Interviewer: The target is a bacterial mycobilin-producing heme oxygenase: MIVVHTRLPIKEEFQEQFLKHLQKRSHDELSAMEGFEGISILKPLTVPHMLPNNTFVIETKWKDLESFLGYTRSEAFKKSHENLPPQEWFAGAASVEVFEA

The starting nanobody, numbered sequentially along its chain, is: QVQLQESGGGLVQAGGSLRLSCKASGIISNIFYETWYRQAPGKERELVALIFSNGSSATVDSVKGRFTISRDNVQNTVYLEMNNLKPEDTAVYYCNAFDGARGKDYWGQGTQVTVSS

A model of the two together, with the target as the first chain:
Amino acid sequence: MIVVHTRLPIKEEFQEQFLKHLQKRSHDELSAMEGFEGISILKPLTVPHMLPNNTFVIETKWKDLESFLGYTRSEAFKKSHENLPPQEWFAGAASVEVFEA
Amino acid sequence: QVQLQESGGGLVQAGGSLRLSCKASGIISNIFYETWYRQAPGKERELVALIFSNGSSATVDSVKGRFTISRDNVQNTVYLEMNNLKPEDTAVYYCNAFDGARGKDYWGQGTQVTVSS
């Protein structure tokens, strides 16, 4: 199983709006993708005595790498990347991490 | 437009090592990820490894621990380090780059790797 984390650093003042933006998105098209196994939205949590955390993580689970790559080439992927939030909301560059589970 | 050129293939004995290179030329700023695929005679093309523009990478289970993908952003070159090669690794190896902004794939012409027993 492949786990993909899309990491999105969001300025504190925009985090509530960004969460609402994410919650309005439908996951139906993603659920229909070959090899899709799940999605989670991880909200940043700042813990006392730890470094501040401003990064949302969209976690998707896939049967294998090829399933994920197929998704990136799909209309579902293109649609999910339309109407992006204003660039001013971001505290840093988006990034992707891939894990084996 | 992006053009890809693979190199570094050849004949190697089982247990040996090779390093494949995929040099990109043209406008590469929109590349979301690069991949290595391979195709053995009479078989379908299969994924080997991928690397994202931020450097995060993964390999498939069949080559895990033996192959490593990496990128040199100065030379605009993606590498596949292949260690402990087996006859089963014999194939034509292809690199691919995916332009996320245009939704387009670019492919190299391939490089032959032959692993003898």

Designer: Every structure and binding outcome here comes from computation, not measurement.

Interviewer: The first round is Tyr33Met/Phe52Tyr/Phe98Tyr. The binder's Tyr33, in CDR1, touches target Leu69 and hydrogen-bonds to Thr72 and Arg73. Its Phe52, in CDR2, meets target Phe68, Val96 and Val98, and its Phe98, in CDR3, meets target Thr72 and Arg73. Is this an improvement?

Designer: No, a predicted regression. No reliable bound arrangement emerges, so the three edits cannot be judged separately. The starting design stays.

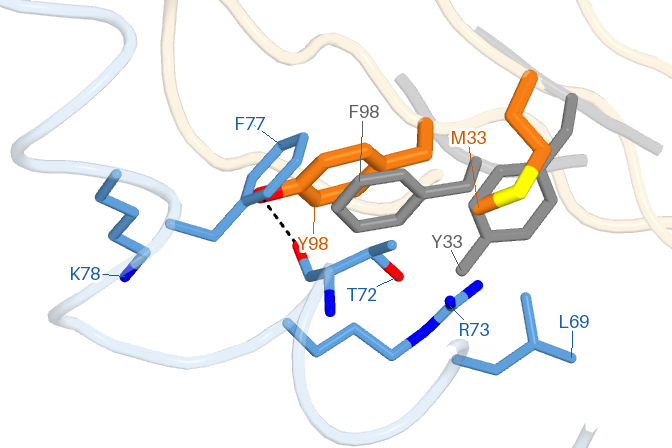
Tyr33Met and Phe98Tyr near target Leu69, Thr72 and Arg73, with old side chains gray, new ones orange and target residues blue. These views use one predicted model apiece and draw its polar contacts as dashes; a bond that most other predictions lack is treated as absent in the text.

Interviewer: Phe98Ile alone changes the ring lying against the target's helical Thr72 and Arg73. How does that compare with the start?

Designer: It is predicted to bind worse, and its placement is uncertain. A flat ring may suit the arginine better than a branched aliphatic group does. Phe98 stays.

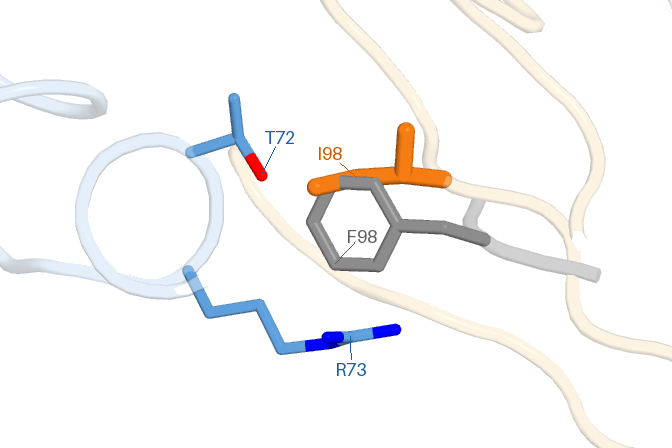
Phe98Ile beside target Thr72 and Arg73.

Interviewer: In CDR2, Asn54 touches target Ser95 and hydrogen-bonds to the backbone of Val96. After Asn54Ser, how well does the nanobody bind?

Designer: Probably better than before, by the prediction. Serine keeps both interactions, so the contacts don't explain the gain, though a smaller polar group may fit this strand more easily. This becomes the best design so far.

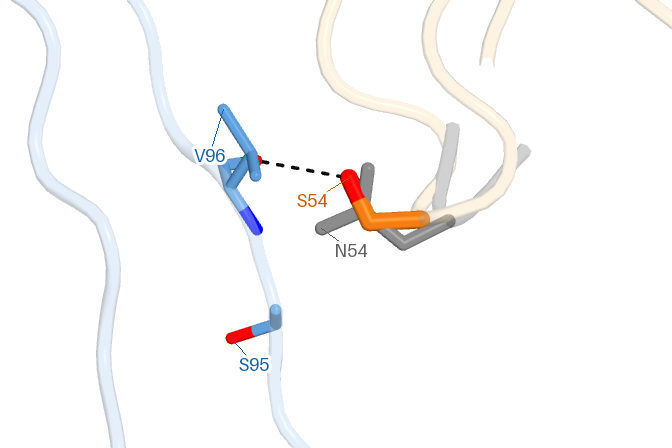
Asn54Ser beside target Ser95 and Val96.

Interviewer: Next is Ser54Thr/Ser56Val/Asp105Gln. The binder's two serines hydrogen-bond to the target backbone at Val96 and Val98, while Asp105, in CDR3, forms a salt bridge with target Arg73. Should I expect a boost?

Designer: No, expect a steep decline in predicted binding, with no dependable model of the complex. Branched side chains might crowd the strand, and glutamine lacks the charge for the salt bridge, but no single cause is isolated. All three are dropped.

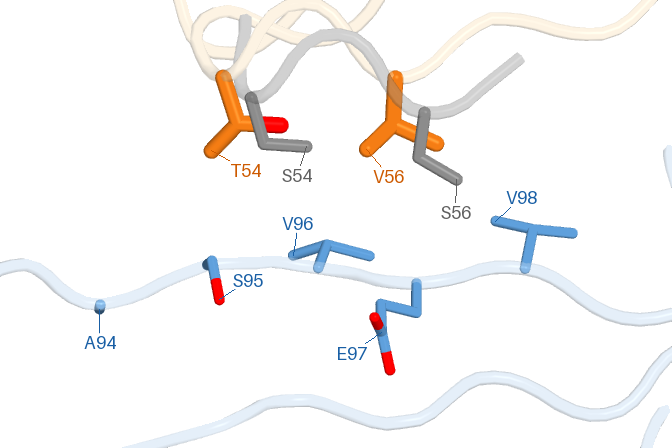
Ser54Thr and Ser56Val along the target stretch from Ala94 to Val98.

Interviewer: Phe52Tyr/Phe98Leu changes one ring that meets target Phe68, Val96 and Val98, and another that meets Thr72 and Arg73. Would binding suffer?

Designer: Yes, it is predicted to suffer badly, and the nanobody finds no convincing position. A hydroxyl among hydrophobic residues could be costly, as could losing the ring beside the arginine. Neither edit is kept.

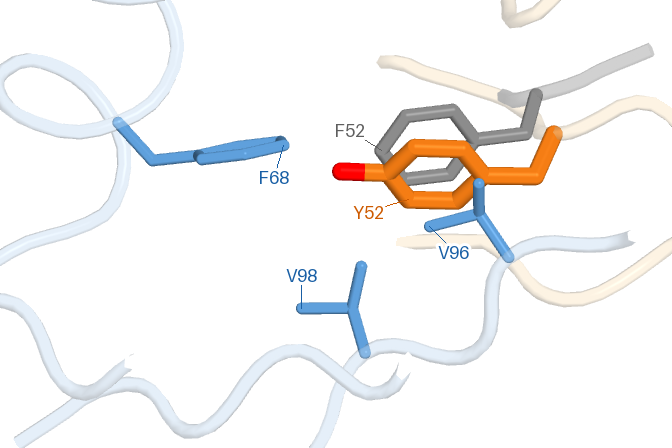
Phe52Tyr near target Phe68, Val96 and Val98.

Interviewer: The binder's Ala58, in CDR2, only grazes target Leu65 and Val98. Does Ala58Leu represent an improvement?

Designer: No, the prediction is a regression. Leucine does rest against target Leu65, but the added contact brings no benefit. Perhaps this spot leaves little room, so alanine stays.

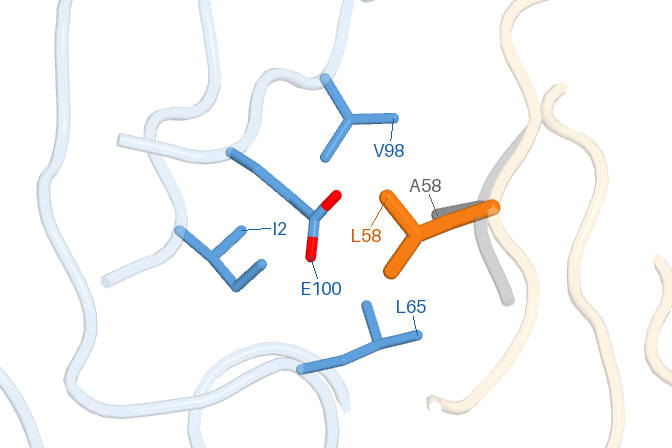
Ala58Leu near target Leu65 and Val98.

Interviewer: Phe52Leu again replaces the ring touching target Phe68, Val96 and Val98. How does it compare with the best design so far?

Designer: It is predicted to bind far better, and it is carried forward. Leucine gives up target Phe68 and lies along Val96, Glu97 and Val98. I infer that a smaller, still hydrophobic side chain lets CDR2 settle against the strand.

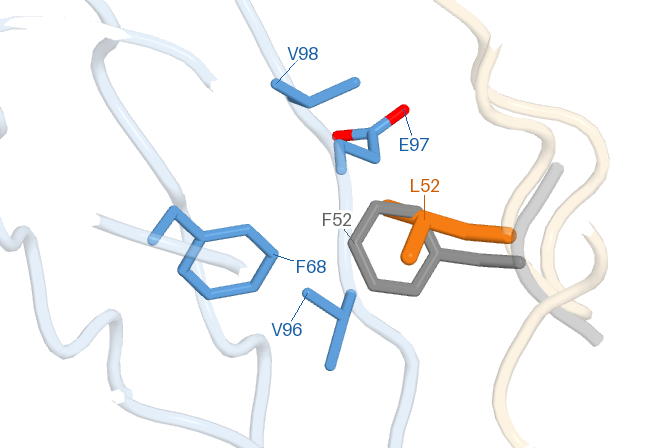
Phe52Leu with target Phe68, Val96, Glu97 and Val98.

Interviewer: In CDR1, Phe32 contacts target Phe77 and Val96, and the binder's Ala58 now sits against target Leu65. After Phe32Tyr/Ala58Thr, how well does it bind?

Designer: Probably much less well, according to the model, so both are discarded. The new residues touch the same partners, leaving the loss unexplained by contacts. Each adds a hydroxyl in hydrophobic surroundings, which may be unfavorable.

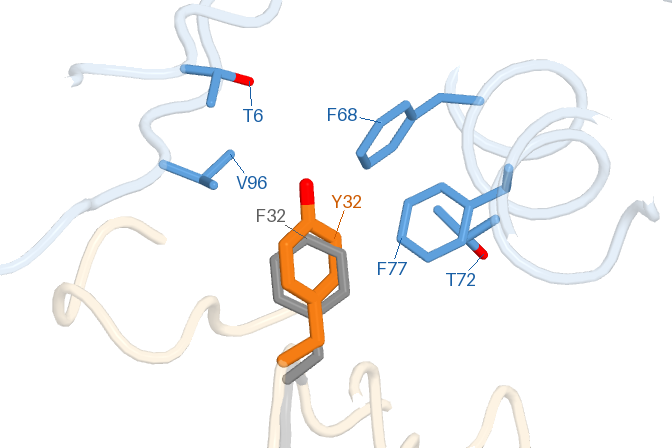
Phe32Tyr among target Phe68, Thr72, Phe77 and Val96.

Interviewer: Now Asn30Ser/Leu52Phe/Gly100Asp. The binder's Asn30, in CDR1, and Gly100, in CDR3, have no lasting hold on the target, while Leu52 lies along target Val96 to Val98. Should I expect a boost?

Designer: No, a large decline is predicted. Ser30 makes no stable contact, Asp100 reaches target Phe77, and Phe52 trades target Glu97 for Phe68. Undoing the helpful leucine is the likeliest cause, though it isn't isolated here. None is retained.

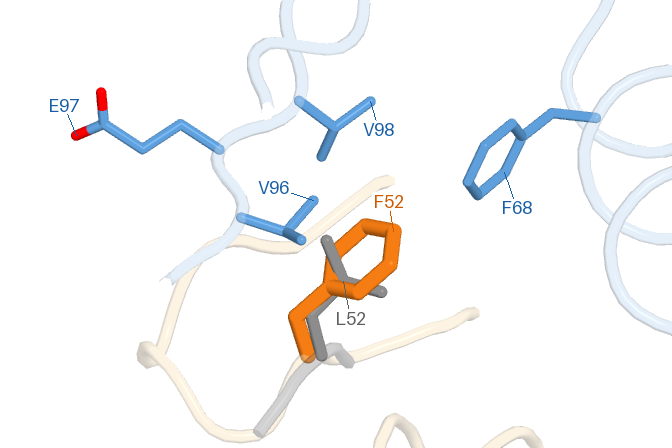
Leu52Phe with target Phe68, Val96, Glu97 and Val98.

Interviewer: Asp105 leans on target Arg73 and forms a salt bridge with it. If Asp105Glu were made, would binding suffer?

Designer: No, it is predicted to hold steady. Glutamate loses the close packing but keeps the salt bridge, suggesting that charge matters more than length. With nothing gained, aspartate stays.

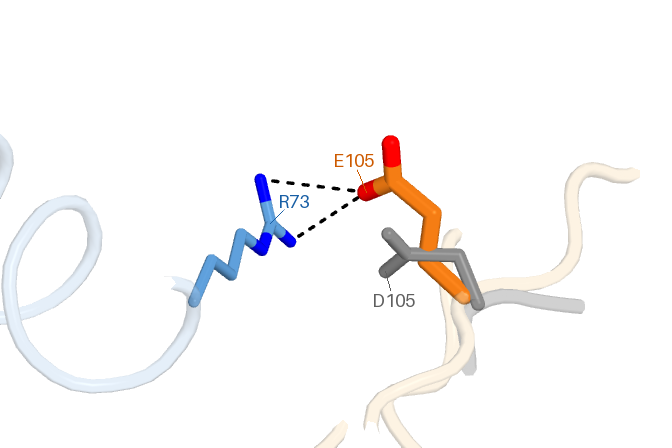
Asp105Glu beside target Arg73.

Interviewer: The binder's Ser56 touches target Glu97 and hydrogen-bonds to the backbone of Val98. Is Ser56Lys an improvement?

Designer: No, a severe predicted regression, without a trustworthy bound structure. Lysine might seem a natural partner for the glutamate, but it probably cannot reproduce serine's short hydrogen bond to the backbone. The earlier valine lacked that hydroxyl too. Serine remains.

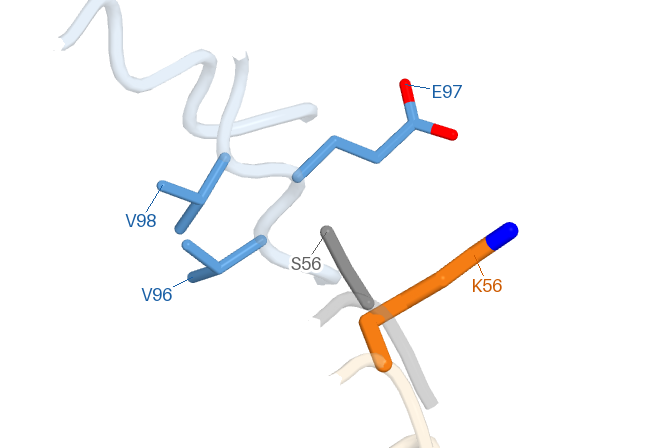
Ser56Lys beside target Val96, Glu97 and Val98.

Interviewer: Gly100Asp/Ala101Lys/Gly103Phe changes three CDR3 residues, none in regular contact with the target. How does it compare with the best design so far?

Designer: It binds better in the prediction, and all three carry forward. Asp100 touches target Phe77 and His81 and hydrogen-bonds to the histidine. Phe103 lies against target Phe77 and Lys78, while Lys101 makes no persistent contact. Extending the interface along this helix plausibly helps, but the credit belongs to the set.

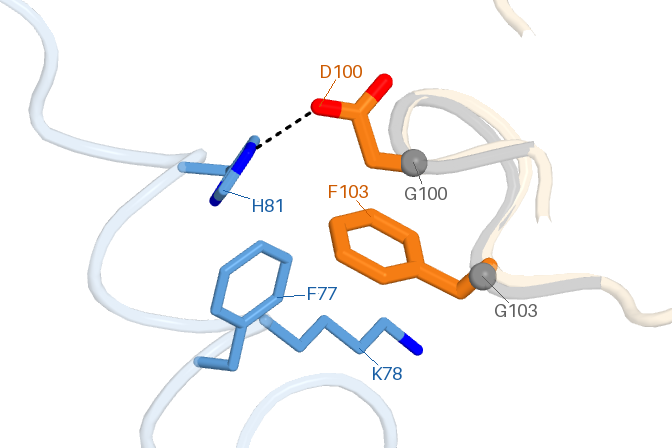
Gly100Asp and Gly103Phe near target Phe77, Lys78 and His81.

Interviewer: Phe32Tyr/Ala58Thr returns alongside the new CDR3. Phe32 still meets target Phe77 and Val96, and Ala58 meets target Leu65. How well does this version bind?

Designer: Probably less well than before, the prediction says. Tyr32 keeps its partners and Thr58 adds target Val98, yet the pair loses again and is dropped. Poorly accommodated hydroxyls remain a possible reason, and extra bulk at binder position 58 would also fit the leucine result.

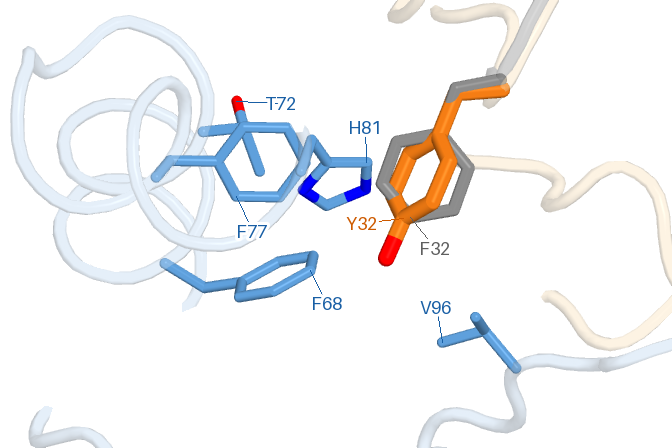
Phe32Tyr near target Phe77, His81 and Val96.

Interviewer: Leu52Phe comes by itself now, replacing the leucine along target Val96, Glu97 and Val98. Should I expect a boost?

Designer: No, expect a decline in modelled binding. The ring regains target Phe68 and loses Glu97, while the binder's Ala58 picks up target Val98. Leucine has now beaten phenylalanine in two direct comparisons, which suggests that fit matters more here than size. It stays.

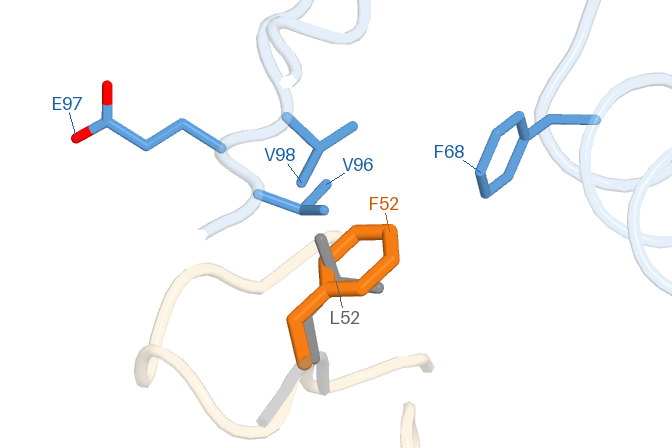
Leu52Phe among target Phe68, Val96, Glu97 and Val98.

Interviewer: Asp105 still packs and pairs with target Arg73. Would Asp105Glu hurt binding with the new CDR3?

Designer: No, predicted binding is about level. The salt bridge survives, although the binder's Asp100 loses its hydrogen bond to target His81. That bond may therefore not be essential. Asp105 is retained.

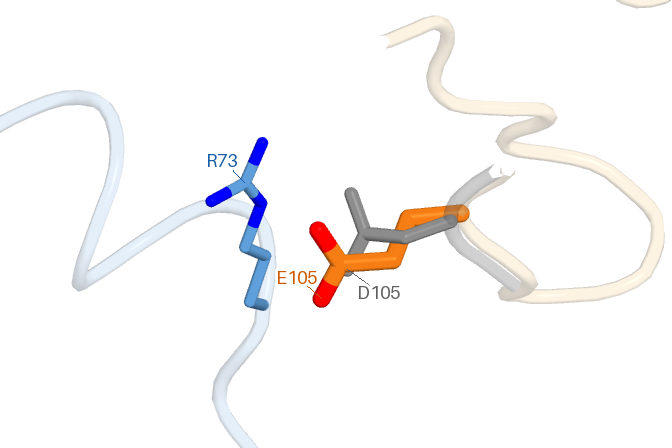
Asp105Glu with target Arg73.

Interviewer: Tyr33Gly/Ser57Asn changes the tyrosine that touches target Leu69 and hydrogen-bonds to Thr72 and Arg73, plus a CDR2 serine that just brushes target Val98. Is it an improvement?

Designer: Yes, a predicted improvement, and both are kept. Gly33 has no stable contact, and Asn57 still only skims target Val98. However, the binder's Phe32 gains target Phe68 and Thr72, and its Thr35 reaches target Leu69, while Asp105 loses its packing against target Arg73 but keeps the salt bridge. Removing the bulky ring may let neighbors approach the helix, though the two edits are never separated.

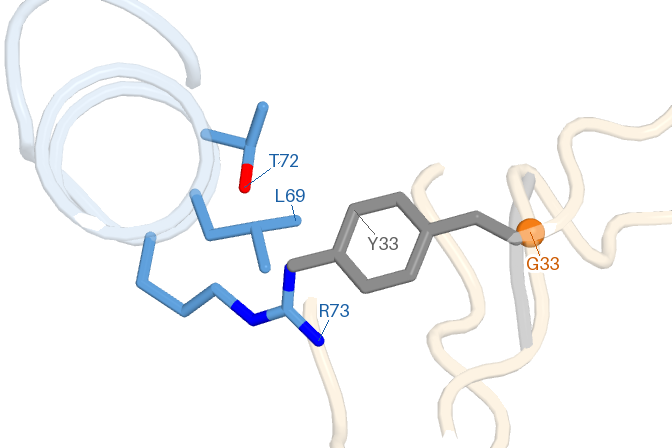
Tyr33Gly near target Leu69, Thr72 and Arg73.

Interviewer: Which design comes out best overall?

Designer: That one, carrying Tyr33Gly/Phe52Leu/Asn54Ser/Ser57Asn/Gly100Asp/Ala101Lys/Gly103Phe. It is predicted to bind far better than the start, with a confidently modelled interface. Its sequence is: QVQLQESGGGLVQAGGSLRLSCKASGIISNIFGETWYRQAPGKERELVALILSSGSNATVDSVKGRFTISRDNVQNTVYLEMNNLKPEDTAVYYCNAFDDKRFKDYWGQGTQVTVSS

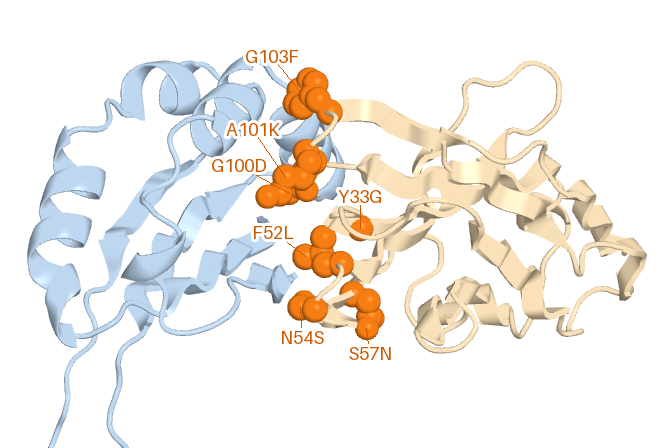
The final complex, with the target pale blue, the binder pale orange and side chains that differ from the start as orange spheres.

Interviewer: What does this target want from a binder?

Designer: The predictions favor hydrophobic cover for the target's helical Leu65, Phe68 and Leu69, supplied by the binder's Phe32, Thr35 and Leu50 and its framework Leu47. Along the target strand from Val96 to Val98, they favor leucine at binder position 52, flanked by serines at 54 and 56 that hydrogen-bond to the target backbone.

Target Arg73 is best served by the binder's Phe98 ring and an acid of either length at 105, with a further hydrogen bond from Asn96. The binder's Asp100 reaches target His81, and its Phe103 ends up against target Arg73, Ser74 and Lys78. Its Lys64 also pairs with target Glu100, though no round probes that.

On the binder, the predictions argue against an aromatic ring at 52, lysine at 56, leucine at 58, isoleucine at 98, and Tyr32 combined with Thr58. They favor glycine at 33 together with asparagine at 57, so even a well-connected side chain can be worth giving up when its neighbors stand to fit more closely.